# Side-chain replacements in a nanobody against a YCII-related protein

The target is a YCII-related domain-containing protein from Streptomyces, possibly a single domain of it.

Target sequence: MYLVHAQFAPPAVGGMWGEEMHLAGEEIRRDPRVQHVSCHPDGPSGPVLGVFVLARTVEAAEEQVAELCHTALRASPGLSGWRLARCEVVLSVLS

Starting nanobody (VHH), numbered sequentially along the chain: DVQLVESGGGSVQAGGSLRLSCAASGKIDSILFYGWFRQAPGKEREGVAAGFVSTGNTYYADSVKGRFTVSLDNAENTVYLQMNSLKPEDTALYYCAADPQGRDSSGRVVFILYWGQGTQVTVSS

This is the structural model for those sequences.
Amino acid sequence: MYLVHAQFAPPAVGGMWGEEMHLAGEEIRRDPRVQHVSCHPDGPSGPVLGVFVLARTVEAAEEQVAELCHTALRASPGLSGWRLARCEVVLSVLS
Amino acid sequence: DVQLVESGGGSVQAGGSLRLSCAASGKIDSILFYGWFRQAPGKEREGVAAGFVSTGNTYYADSVKGRFTVSLDNAENTVYLQMNSLKPEDTALYYCAADPQGRDSSGRVVFILYWGQGTQVTVSS
């Protein structure tokens, strides 16, 4: 089990952490491999979703979370212009 | 505005038991994730046990499975780690982490991960 930080970047012209980002987090949380999503609105480089995911490797965890995030961004018109800037494992919760 | 405070650490001989507590205080609606992590000198921090309220699942590191039990008392907003059959290898600083549901300045629900400052567990042979 891994904690993956998905860091988002706002569009070039204005963007705010809003209800759409929380809804994207809830959508990601529906994947059966995802155990929990935490929200860190005040990250030093922008908002971060913390995603607890079941995966066999660091690389698989990062890839799975990145795909879920891209899917959630595409499905949310209110997140138009937002991008996934980083997707990194920050903690191995369990081996 | 949440604080996590660990207690219950101490020194014990191998084969003994300890129960760690992690009391969450502040403005808390509910705890959704709760876990214990440890760090021994010269090693990276590792996960020990984790629980997820939404799924009802609990998970344990292989090194502690069958010996440690994580639990949550929702009424007291307190996370526990029961540690049985302790080994010298369990010696570490133990941290709790929890994600109590909170609200941002706009009143929107947020899930913020908080960490305690740690409690020392020392197991002598």

All structures and binding outcomes described here were predicted by computation, not measured.

Variant 1. The replacement L32G removed a CDR1 side chain that lay against target H36. Predicted affinity increased, and this variant became the working design. G32 only grazed H36, while binder F111 now packed against that histidine. The leucine contact was apparently dispensable, and glycine may have let the loop settle differently, although the contacts do not establish a cause.

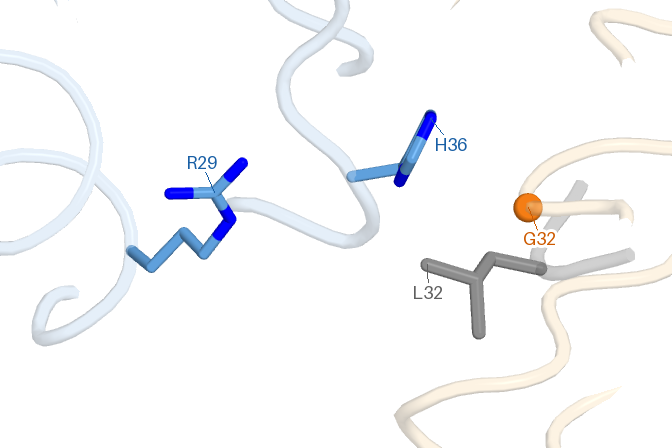
L32G near target R29 and H36, with the old side chain in gray, the new one in orange and target residues in blue. Throughout, dashed lines are the polar contacts of just the one model drawn; the text counts only contacts that most of the models share.

Variant 2. In CDR2, binder F52 packed against M1, Q35, H36 and F52 of the target. The replacement F52S was predicted to be severely damaging and was discarded. No reliable binding pose emerged. A small, polar serine probably could not cover the patch that the phenyl ring had fitted.

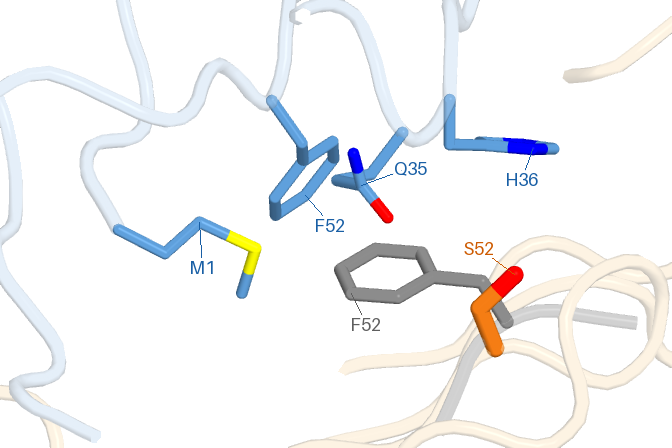
F52S with target M1, Q35, H36 and F52.

Variant 3. G32S put a small hydroxyl-bearing side chain on the CDR1 glycine that skimmed target H36. Predicted affinity decreased sharply, so glycine stayed. The complex could not be modelled with confidence, leaving no contacts to explain so large an effect from so small an addition.

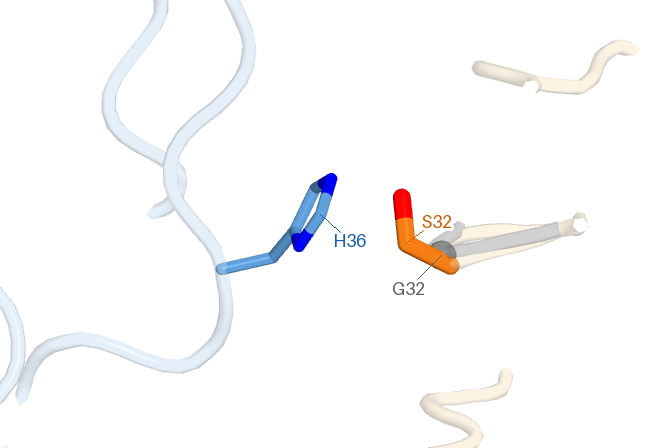
G32S near target H36, with the variant laid onto the earlier design's pose.

Variant 4. The same glycine, at the fringe of target H36, was given an aromatic ring by G32Y. The replacement was predicted to be tolerated, with no clear gain, and was not kept. Y32 packed against H36. There was evidently room for a large side chain, so simple crowding was unlikely to explain the serine result.

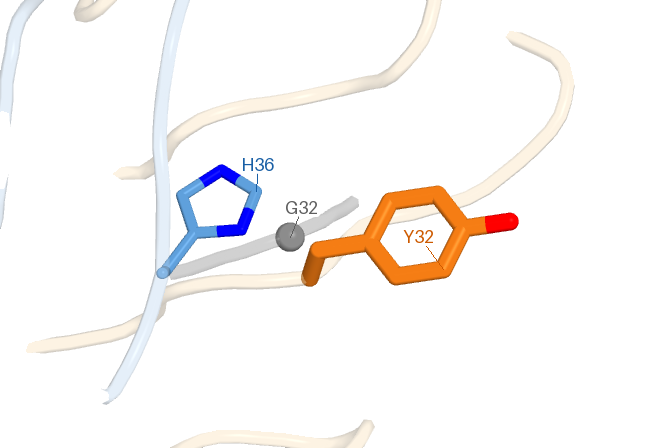
G32Y beside target H36.

Variant 5. D99A removed a CDR3 carboxylate that both hydrogen-bonded to target H36 and rested against it. This variant came out behind in the prediction, and D99 was retained. Its placement on the target was uncertain. Alanine cannot accept a side-chain hydrogen bond, which suggests that a polar link from this position helped to locate the loop.

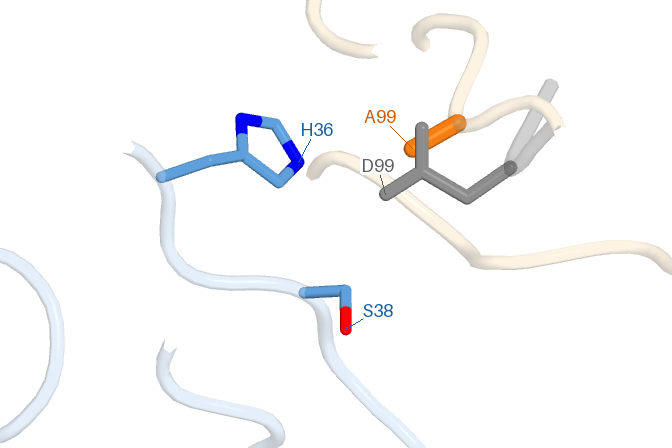
D99A with target H36 and S38.

Variant 6. Y59 of CDR2 lay across target M1, Q35, L54 and L94 and formed a hydrogen bond with Q35. Y59N was expected to reduce affinity and was set aside. The prediction gave no dependable pose. Asparagine can form hydrogen bonds, but it was probably too short to span the nonpolar residues that tyrosine had reached.

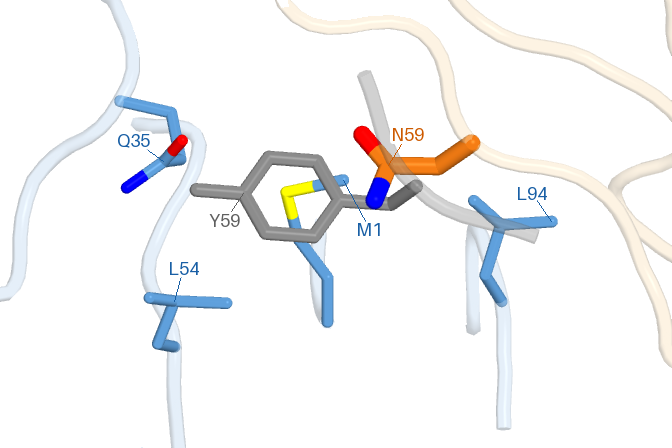
Y59N with target M1, Q35, L54 and L94.

Variant 7. Y59L exchanged the same tyrosine, with its broad packing and its bond to target Q35, for a purely hydrophobic residue. Predicted affinity decreased, and the working design kept Y59. Leucine touched target M1 and L94 but lost Q35 and L54. Hydrophobicity alone seemed insufficient, perhaps because leucine lacked tyrosine's reach and polar tip.

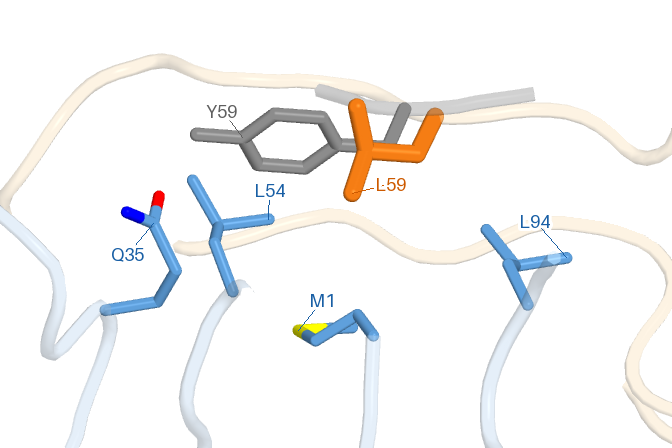
Y59L with target M1, Q35, L54 and L94.

Variant 8. In CDR3, F111 packed against target H36 and S38, and its backbone was hydrogen-bonded to that of target C39. F111E put a negative charge in place of the ring. The variant came out far ahead in the prediction and became the working design, which now carried L32G and F111E. The pose shifted, leaving E111 only brushing target H40 and binder Y59 out of contact with target L94. These contacts do not account for the gain. Possibly a flexible acid suited this histidine- and serine-bearing strand better than a bulky ring, allowing the nanobody to reseat itself.

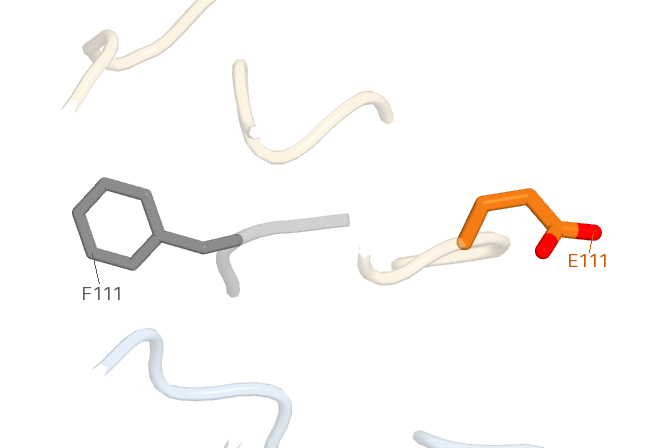
F111E, with the previous binder laid onto the variant's pose and no target residue close enough to be drawn.

Variant 9. S54T added a methyl group to a CDR2 serine that hydrogen-bonded to the backbone of target Q35. Predicted affinity was essentially unchanged, and serine was kept. T54 made no persistent contact with the target, suggesting that this one bond contributed little.

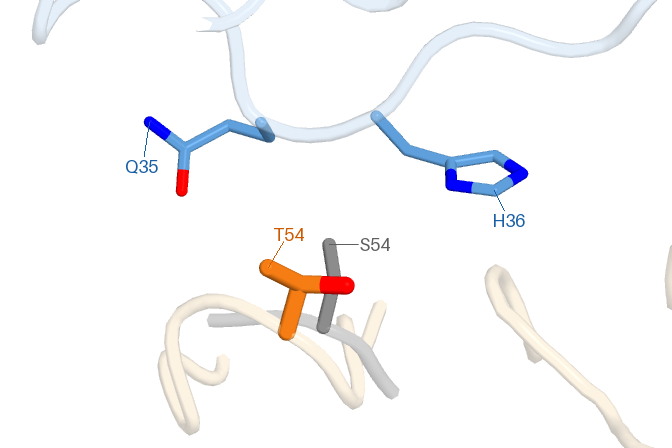
S54T near target Q35 and H36.

Variant 10. V109Y enlarged a CDR3 residue that, in the working design, made only glancing contact with target H40. The variant came out level in the prediction and was not carried forward. Y109 packed against target P41, and the backbone of binder V110 gained a hydrogen bond to H40. Aromatic rings often stack well on proline, but any benefit here may have been offset by rearranging the loop.

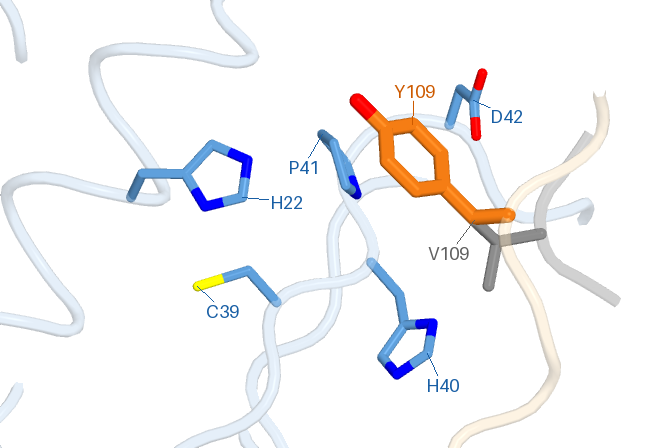
V109Y with target H22, C39, H40, P41 and D42.

Variant 11. G32A added a single methyl group to the CDR1 glycine bordering target H36. It was predicted to be damaging, and glycine remained. A32 packed against H36 and binder Y59 regained target L94, but binder T55 lost its packing on target Q35. A change in CDR1 had thus reached CDR2, and the disturbance may have cost more than the new contacts supplied.

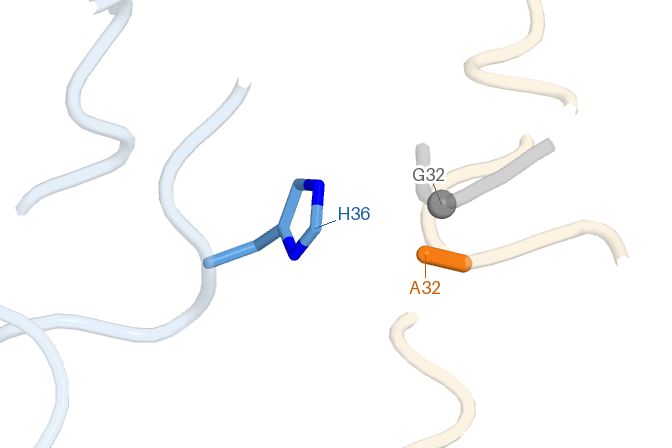
G32A beside target H36.

Variant 12. Y59R replaced the CDR2 tyrosine, which now packed against target M1, Q35 and L54 and still hydrogen-bonded to Q35. The replacement was predicted to be tolerated but offered no advantage, so Y59 stayed. Arginine kept the contacts with M1 and L54 but not Q35, and binder T55 and N57 also lost their packing and hydrogen bond, respectively, to Q35. Its long chain may have supplied the reach that asparagine and leucine lacked, although those were tried before the pose shifted.

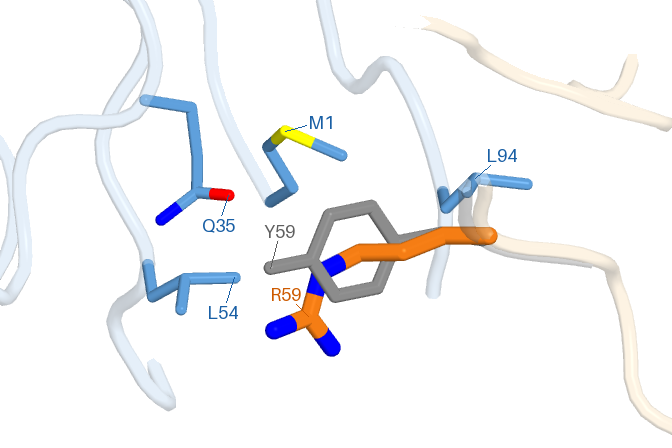
Y59R with target M1, Q35, L54 and L94.

Variant 13. Q101 in CDR3 lightly touched target S38, C39 and H40. Q101E, which added charge while preserving shape, was expected to leave affinity about the same and was not adopted. E101 packed against S38 without a new hydrogen bond. An acid near this strand was apparently not beneficial in itself.

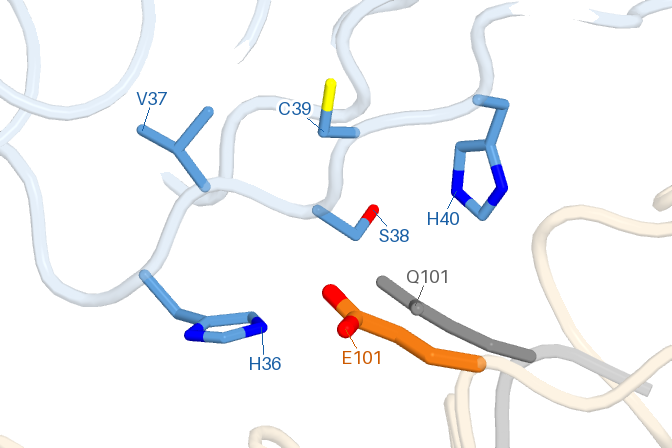
Q101E along target H36, V37, S38, C39 and H40.

Variant 14. D99E lengthened by one methylene group the CDR3 acid that hydrogen-bonded to target H36. This was predicted to be advantageous, and it joined L32G and F111E in the working design. E99 hydrogen-bonded to target S38 instead and packed against target F52. Farther along the loop, binder R108 gained packing on target W17, while binder V109 gained both packing and a backbone hydrogen bond with target H22. The longer side chain probably preserved the polar link that alanine had lacked while seating CDR3 more fully.

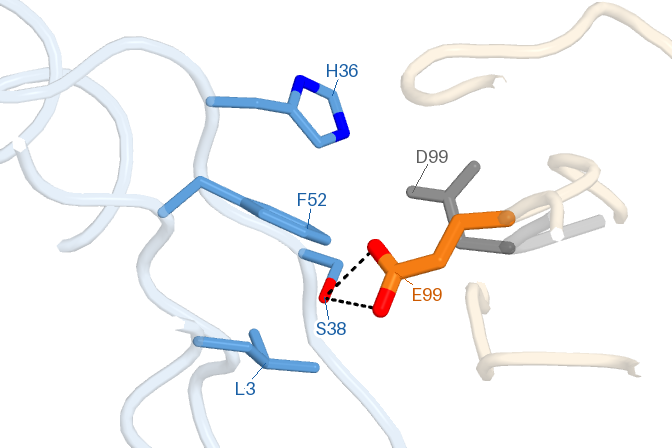
D99E with target L3, H36, S38 and F52.

Variant 15. G32I placed a branched hydrophobic side chain where the CDR1 glycine barely reached target H36. The replacement was expected to reduce affinity greatly and was rejected. I32 packed against H36 and binder Y59 touched target L94 again, but binder V109 lost both interactions with target H22, and binder I112 lost its packing on target H40. As with alanine, a local gain came with losses in another loop, which probably outweighed it. Why tyrosine had been tolerated remained unclear.

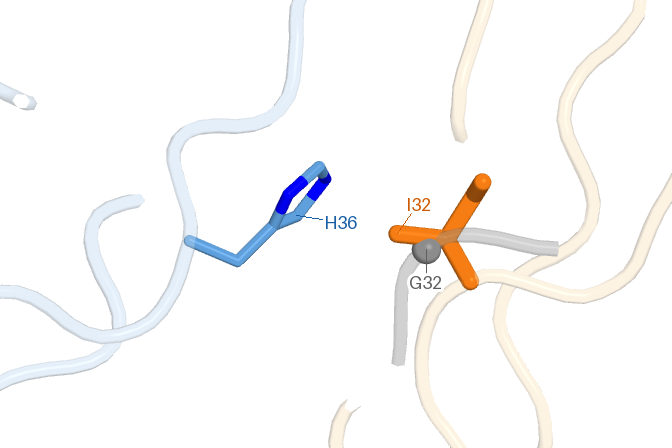
G32I beside target H36.

Variant 16. F52W enlarged the CDR2 ring that sat among target M1, Q35, H36 and F52. The variant fell far behind in the prediction, and phenylalanine was retained. No trustworthy pose was found. Aromatic character alone was apparently not enough, and the indole may have been too large for the site.

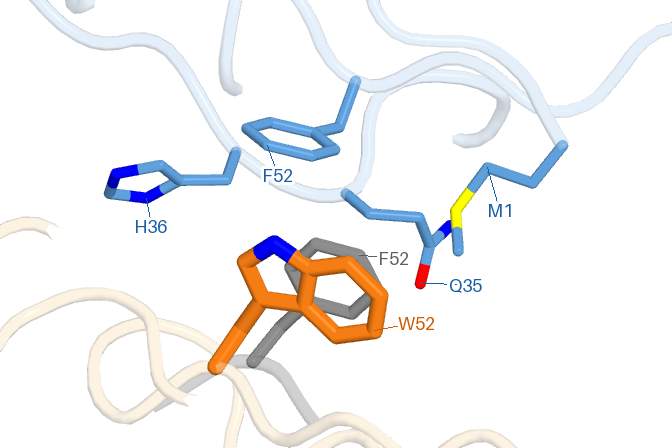
F52W with target M1, Q35, H36 and F52.

Variant 17. F52D substituted a short acid for the same ring, which packed against target M1, Q35, H36 and F52. Predicted affinity decreased steeply, and the working design was left unchanged. Again the binder could not be placed with confidence. Aspartate would give up the ring's packing and bring a charge against methionine and phenylalanine. Together, the three replacements here suggested a need for both nonpolar surface and a close fit.

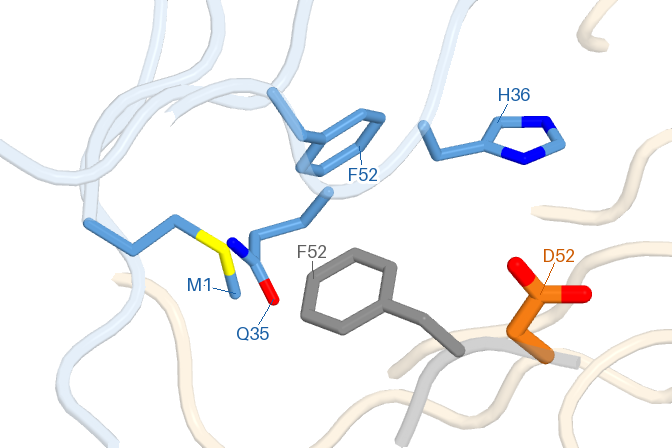
F52D with target M1, Q35, H36 and F52.

The best design overall was variant 14, carrying L32G, D99E and F111E. Its predicted affinity was far higher than that of the starting nanobody, and its interface was modelled with confidence.

Final sequence: DVQLVESGGGSVQAGGSLRLSCAASGKIDSIGFYGWFRQAPGKEREGVAAGFVSTGNTYYADSVKGRFTVSLDNAENTVYLQMNSLKPEDTALYYCAAEPQGRDSSGRVVEILYWGQGTQVTVSS

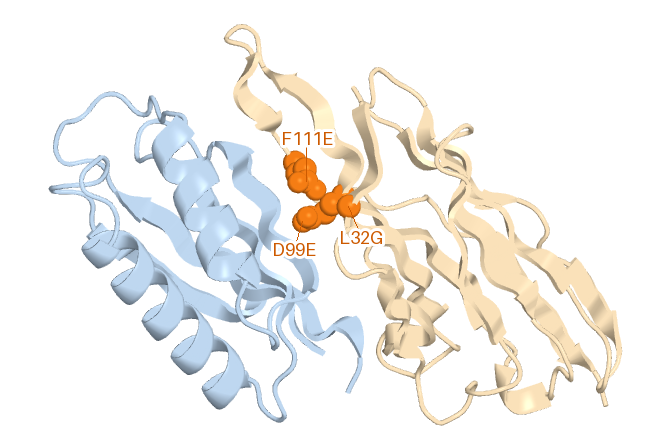
The final complex, with the target in pale blue, the binder in pale orange and the side chains that differ from the start as orange spheres.

The predictions favor a binder that covers the target strand from Q35 to P41 and the nonpolar residues beside it. In CDR2, they favor phenylalanine at position 52, against target M1, Q35, H36 and F52. Position 59 appears to need a long side chain, tyrosine or arginine, that reaches target M1 and L54. Binder F33, F37 and W115 together covered target F52, L91 and V93, although they were never varied.

In CDR3, the predictions favor glutamate at positions 99 and 111, facing the polar part of the strand. In the final model, E99 hydrogen-bonded to target S38. E111, despite its sparse contacts when first introduced, hydrogen-bonded to target H36, packed against S38 and made backbone hydrogen bonds with C39 and H40. Binder R108 and V109 extended the interface to target W17 and H22. In CDR1, glycine is favored at position 32, with tyrosine tolerated.

The predictions argue against serine, alanine or isoleucine at binder position 32; serine, aspartate or tryptophan at 52; asparagine or leucine at 59; and alanine at 99. Replacements at 54, 101 and 109 made little predicted difference. An added contact was not enough on its own, especially when another loop lost its hold on the target.